User: An arginine sits in a loop of this target, a STAS domain-containing protein from Rhodanobacteraceae, close to an aspartate and several hydrophobic side chains. How does an 89-residue minibinder meet that site?

Target: MATADIVNGLPDGTDRRAAERVLRAIGESYGLKPEILRLDDPFSALGAIDSWSLGRGQEALEKWLKDNGVLHLKSPPRTIRDLITFVLSS

Starting binder: MSLREKILVLIKKGRKIANKLKDPKERIASDKLLQNVELAASARMALKAALDGANYINGIPSPDLKDFKKLAKVLVKTVKAYVKEVDNQ

This is the structural model for those sequences.
Amino acid sequence: MATADIVNGLPDGTDRRAAERVLRAIGESYGLKPEILRLDDPFSALGAIDSWSLGRGQEALEKWLKDNGVLHLKSPPRTIRDLITFVLSS
Amino acid sequence: MSLREKILVLIKKGRKIANKLKDPKERIASDKLLQNVELAASARMALKAALDGANYINGIPSPDLKDFKKLAKVLVKTVKAYVKEVDNQ
């Protein structure tokens, strides 16, 4: 599924280009193509084969978020939708 | 058609099937297998990861994986043949 089609599931008025950038960062952090992700996928599913890659993905994503000015994530988001929504409201 | 070209055709087909899977763990594991097969066609170290991924997927009792399991069986056989062909050159 194209990344533009994936982010169309976000509310009208959402900055779709910014949402796509976050989606691509999630994919890159976990070593996954962003086109395979879905908004309601839990982050726990992103290490489906092994838990080691899940921890590395989380660390890489936290670094990306910090580097892009997202500083005060109080609790880990459960789904990809939750993270994108948090980043865009920051 | 060369073995490499057949692998690329199977990967393209596999992505279409994997993108339709509703369960996120099945969808992501299937895509990861395809990524590892794609990498194995250019680096031998990824062959073990692709075989491990195929074994993992084969062990999931999901009817939704039927078409992907069929494709993965052919894909793994083809990748093994390609790696053997390359090793003999």
């Amino acid at each position: 599924m194209a990344t533009a089609d994936i982010v169309n599931g976000l509310p009208d008025g959402t900055d779709r280009r910014a949402a796509e950038r976050v989606l691509r960062a999630i994919g890159e952090s976990y070593g996954l193509k962003p086109e395979i992700l879905r908004l309601d996928d839990p982050f726990s599913a992103l290490g489906a084969i092994d838990s080691w890659s899940l921890g590395r993905g989380q660390e890489a994503l936290e670094k990306w978020l910090k580097d892009n000015g997202v500083l005060h994530l109080k609790s880990p988001p459960r789904t990809i939708r939750d993270l994108i929504t948090f980043v865009l409201s920051s | 058609m060369s073995l490499r070209e057949k692998i690329l055709v199977l990967i393209k087909k596999g992505r279409k099937i994997a993108n339709k899977l509703k369960d996120p763990k099945e969808r992501i594991a299937s895509d990861k297998l395809l990524q590892n097969v794609e990498l194995a066609a250019s680096a031998r170290m990824a062959l073990k990861a692709a075989l491990d991924g195929a074994n993992y997927i084969n062990g999931i009792p999901s009817p939704d994986l039927k078409d992907f399991k069929k494709l993965a069986k052919v894909l793994v056989k083809t990748v093994k043949a390609y790696v053997k062909e390359v090793d003999n050159q």

Advisor: Every structure and binding verdict here comes from computation, not measurement. The binder's N19, in helix 1, hydrogen-bonds to that arginine, target R38. Helix 2 supplies most other contacts, facing target L32, I36, D41, A45 and I49.

User: What does V74→P do to the binder?

Advisor: It is predicted to be roughly neutral. Neither residue at this helix 4 position holds a contact with the target, although binder R15 stops packing against target K33. The starting design remains the running best.

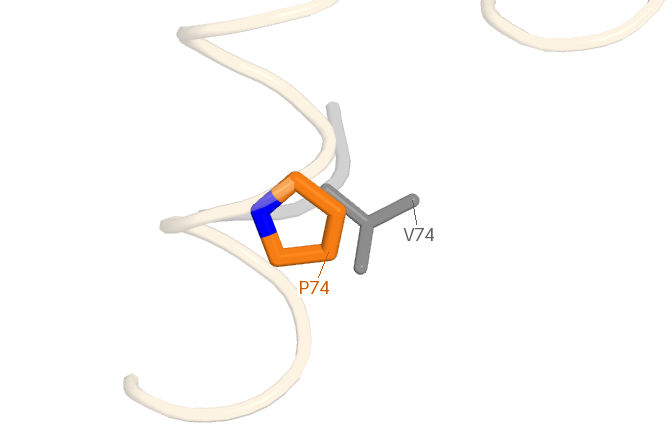
V74→P, with no target residue near enough to draw; close-ups show old side chains in gray, new ones in orange and target residues in blue. These views use one predicted model apiece and draw its polar contacts as dashes; a bond that most other predictions lack is treated as absent in the text.

User: And D67→P with Q89→S?

Advisor: Predicted binding is improved, and this variant becomes the running best. Position 67 in helix 4 and position 89 at the chain's end stay off the target, so contacts do not explain the gain.

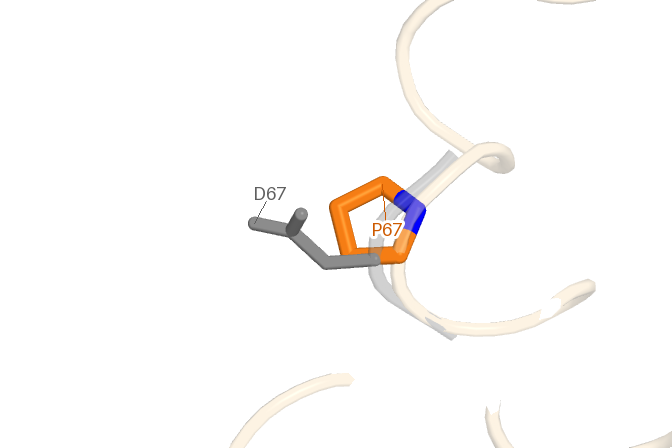
D67→P, with no target residue within drawing range.

User: What about N19→V and A29→L?

Advisor: The predicted effect is negative, with no reliable binding mode, so both are dropped. Binder N19 hydrogen-bonds to target R38 and the M1 backbone, while A29 grazes target A48 and I49. Valine lacks a polar side chain and leucine may crowd helix 2; either could be responsible.

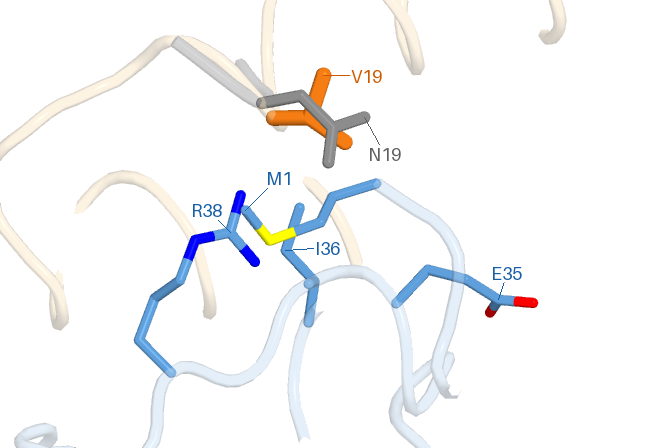
N19→V beside target M1, E35, I36 and R38.

User: How do R27→L and A29→F fare?

Advisor: They are predicted to be strongly deleterious, and the binder has no dependable placement. In the running best, R27 forms a salt bridge with target D41, hydrogen-bonds to the I36 backbone and lies against I36 and R38. Leucine cannot make those polar links, though the bulk of F29 may also hurt.

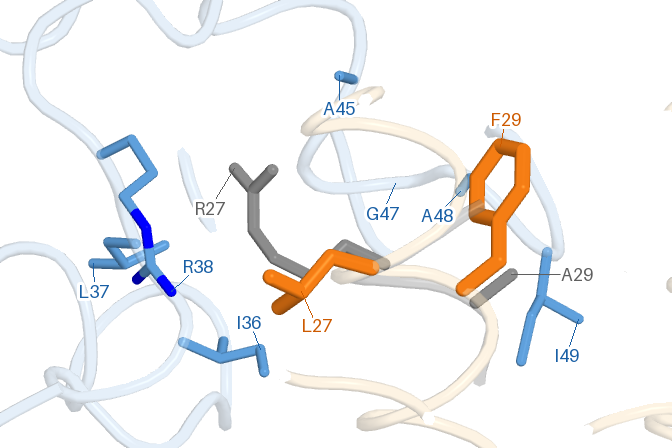
R27→L and A29→F, overlaid on the earlier pose, near target I36, R38, A45 and I49.

User: What happens with R27→W and I28→V?

Advisor: Predicted binding is greatly reduced, and the docking becomes uncertain. Tryptophan has no charge to offer target D41. Valine also shortens binder I28, which rests on the hydrophobic patch of target L32, A45 and L46.

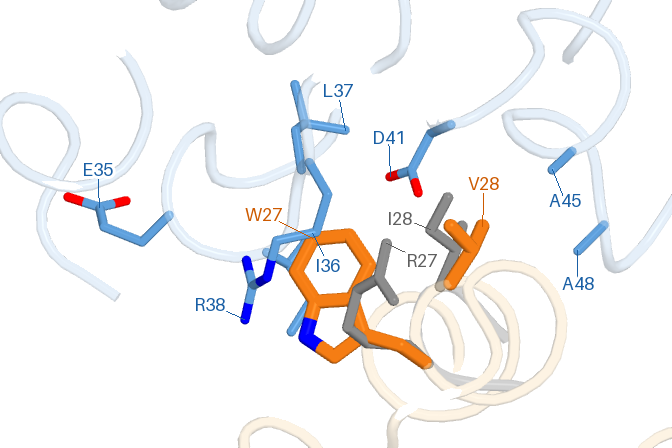
R27→W and I28→V, overlaid on the earlier pose, near target I36, R38, D41 and A45.

User: Take P24→V with K32→A.

Advisor: The predicted effect is strongly negative, with no trustworthy complex. Binder P24, early in helix 2, nestles against target D41, P42 and A45. Binder K32 reaches target I49 and hydrogen-bonds to the G31 backbone. Losing either the ring's shape or the lysine's reach might unseat the helix.

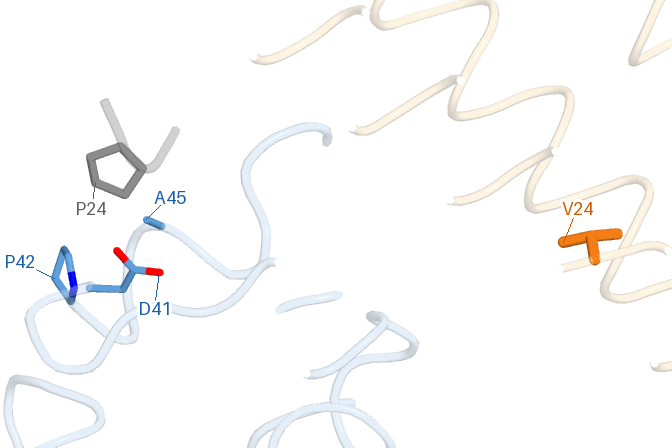
P24→V, overlaid on the earlier pose, beside target D41, P42 and A45.

User: And K25→I with R27→E?

Advisor: This pair is predicted to be highly deleterious and yields no convincing pose. Binder K25 normally leans on target A45. Glutamate at 27 would face target D41 with a like charge, a plausible cause, although I25 is not tested alone.

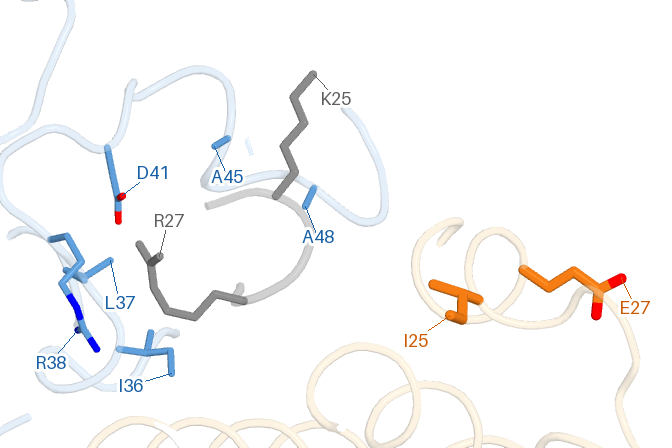
K25→I and R27→E, overlaid on the earlier pose, near target R38, D41 and A45.

User: What comes of I28→V with L33→A?

Advisor: Predicted binding is essentially unchanged, so the running best stays. Binder V28 keeps target L32 and L46 but loses A45, and the new A33 just brushes target I49. Since valine is tolerated here, R27→W probably drives the loss in that earlier pair.

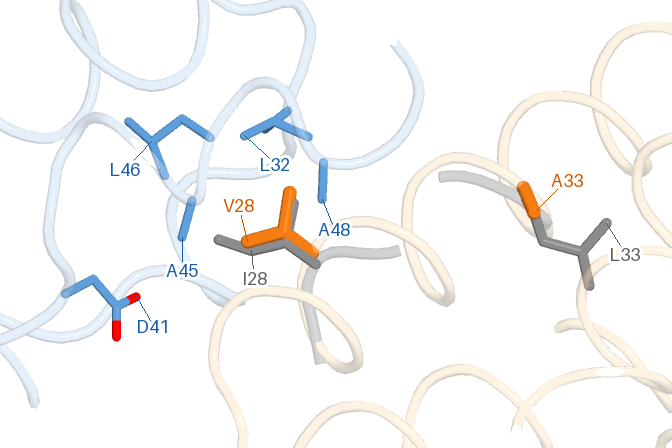
I28→V and L33→A near target L32, A45 and L46.

User: How about K32→Y and Q35→P?

Advisor: Predicted binding is reduced, and neither is kept. Binder Y32 still covers target I49 and P35 meets target K33, but both positions lose their hydrogen bonds to the target G31 backbone. Binder N19 also loses bonds to target M1 and R38. Proline may additionally distort helix 2.

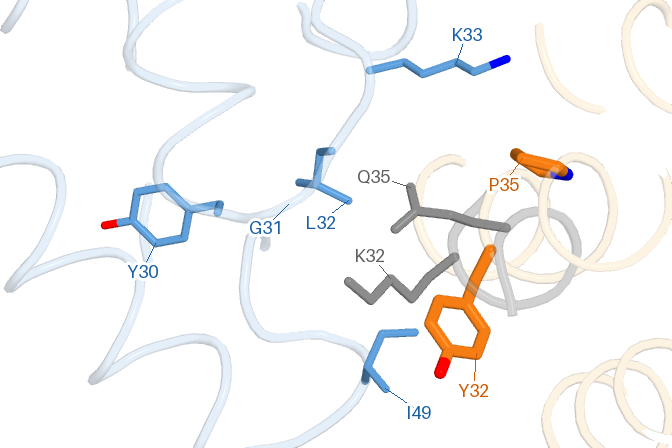
K32→Y and Q35→P near target G31, K33 and I49.

User: What about A18→H with I28→M?

Advisor: The variant is predicted to be about neutral and is not carried forward. Binder H18, in helix 1, skims target I36 and R38, while M28 only grazes L32 and I36. The pose shifts, loosening contact with target P42 and A45, but a new salt bridge from binder D31 to target K33 may compensate.

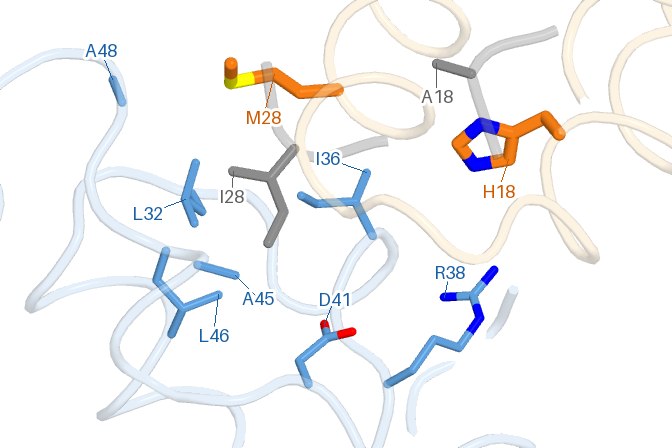
A18→H and I28→M near target L32, I36, R38 and A45.

User: And D31→L with K32→V?

Advisor: The predicted effect is positive, giving a new running best. Binder position 31 still sits on target I36, now with a hydrophobic side chain that probably suits it better than a carboxylate. Binder V32 gives up the bond to target G31 and touches L32, I36 and I49 only lightly. This variant alone cannot apportion the credit.

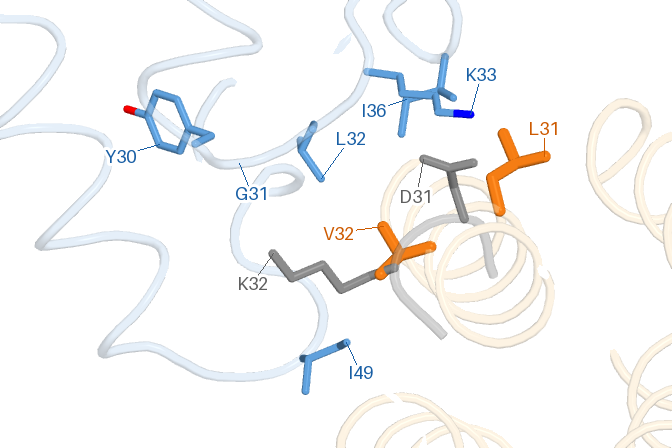
D31→L and K32→V near target L32, K33, I36 and I49.

User: What do K25→R and R27→L do?

Advisor: Predicted binding is sharply reduced, with no reliable arrangement of the chains. Leucine again removes binder R27's links to target D41 and I36. Arginine at 25, beside target A45, keeps the charge but adds bulk and could contribute.

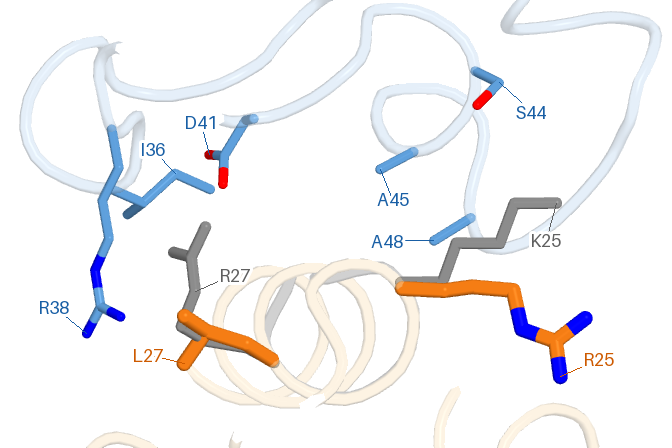
K25→R and R27→L, overlaid on the earlier pose, near target I36, D41 and A45.

User: Consider N19→K with I28→E.

Advisor: Together they are predicted to be strongly deleterious, leaving the placement unresolved. Lysine would bring positive charge toward target R38, where binder N19 hydrogen-bonds. Glutamate would push a charge against nonpolar target L32 and A45. Either mismatch might suffice.

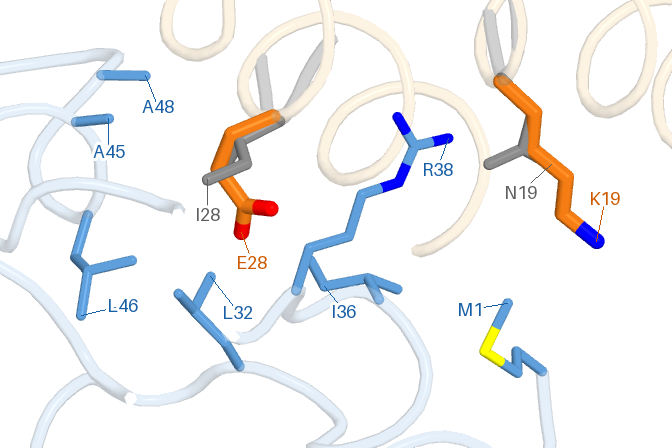
N19→K and I28→E, overlaid on the earlier pose, near target L32, R38 and A45.

User: What about K25→E?

Advisor: Predicted binding is greatly improved, making this the running best. Binder E25 rests on target A45 as lysine does, so its direct contact does not explain the gain. Elsewhere, binder Q35 gains hydrogen bonds to the target G31 and K33 backbone, and N19 bonds to R38 through its side chain instead of its backbone. The charge reversal may help seat helix 2.

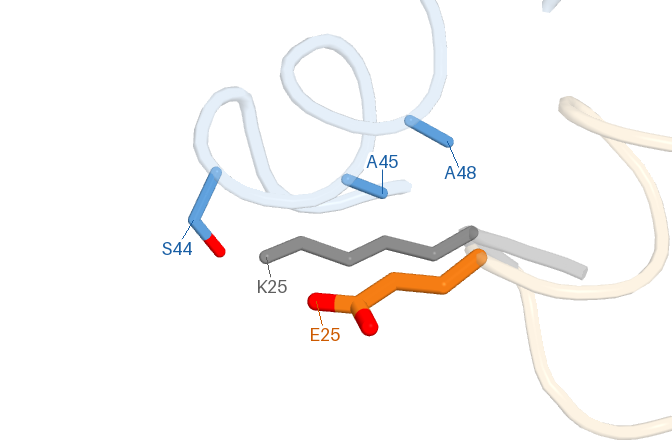
K25→E beside target S44, A45 and A48.

User: And P24→L with R27→Y?

Advisor: The predicted effect is heavily negative, and no credible pose emerges. Leucine replaces the ring that fits against target P42, and tyrosine cannot form a salt bridge with target D41. Their shares of the loss cannot be separated.

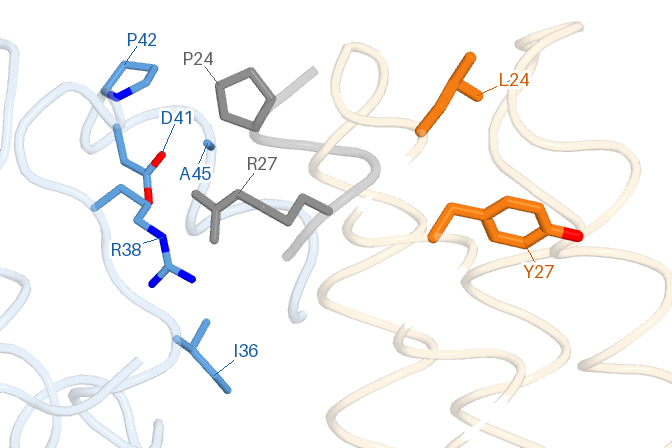
P24→L and R27→Y, overlaid on the earlier pose, near target R38, D41 and P42.

User: How does V32→K with V83→A fare?

Advisor: It is predicted to be beneficial and becomes the running best. The restored lysine lays its long chain against target L32 and I49 and hydrogen-bonds to S53, where valine makes only glancing contact. Binder A83, in helix 4, is away from the target, so lysine is the likelier cause, though not isolated.

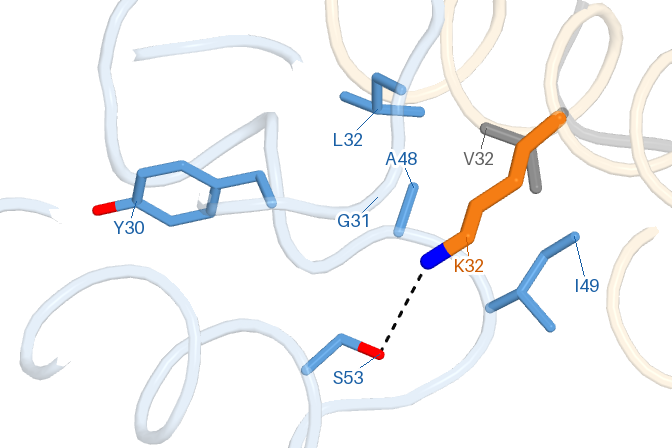
V32→K near target L32, I49 and S53.

User: What about E25→R with E38→F?

Advisor: Predicted binding is much reduced, so the running best stands. Binder R25 keeps target A45 and even adds a hydrogen bond to S44. However, F38 loses the glutamate's salt bridge to target K33, and binder N19 lets go of target R38. That lost pairing and the return of positive charge at 25 may both matter.

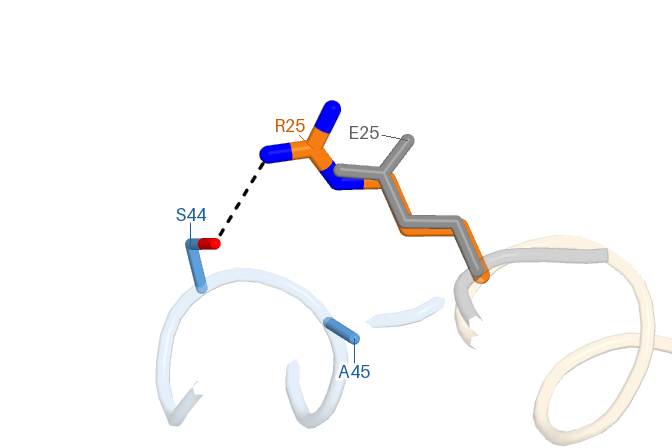
E25→R beside target S44 and A45.

User: And L31→A?

Advisor: This substitution is predicted to be strongly deleterious. Alanine still touches target I36, but binder Q35 and L39 no longer pack against target K33. Leucine's bulk appears to support that stretch of interface, which suggests it also drives the gain from D31→L with K32→V.

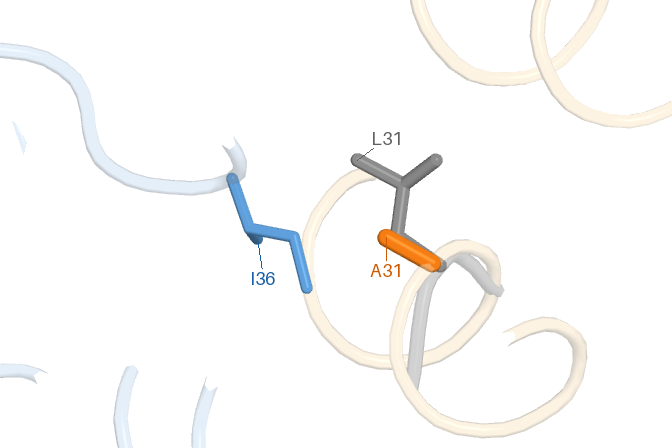
L31→A beside target I36.

User: Which design comes out best overall?

Advisor: The one carrying K25→E, D31→L, D67→P, V83→A and Q89→S, with lysine back at 32. Its predicted binding is greatly improved over the start, and its modelled interface is confident.

Final binder: MSLREKILVLIKKGRKIANKLKDPEERIASLKLLQNVELAASARMALKAALDGANYINGIPSPDLKPFKKLAKVLVKTVKAYAKEVDNS

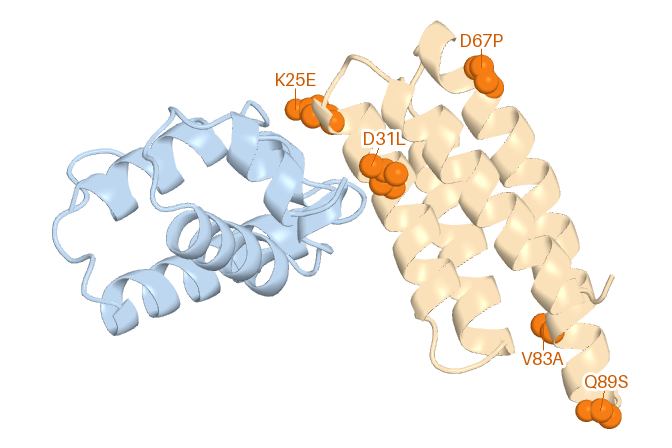
The final complex, with the target in pale blue, the binder in pale orange and side chains that differ from the start as orange spheres.

User: So what does this target want from a binder?

Advisor: The predictions favor a helix that combines hydrophobic packing with well-placed polar groups. Binder position 31 needs a substantial nonpolar side chain such as leucine against target I36, and position 25 does best with glutamate. Arginine at 27 links target D41 and the I36 backbone; every variant replacing it fares far worse, though each has a second substitution. Position 28 suits isoleucine and tolerates valine or methionine near target L32.

Around that core, the predictions favor binder N19 toward target R38, P24 against P42, K32 reaching I49 and S53, Q35 along the G31 and K33 backbone, and E38 paired with K33. They argue against shrinking 31 to alanine and, less certainly because those substitutions come in pairs, against bulk at 29, charge at 28 and proline at 35.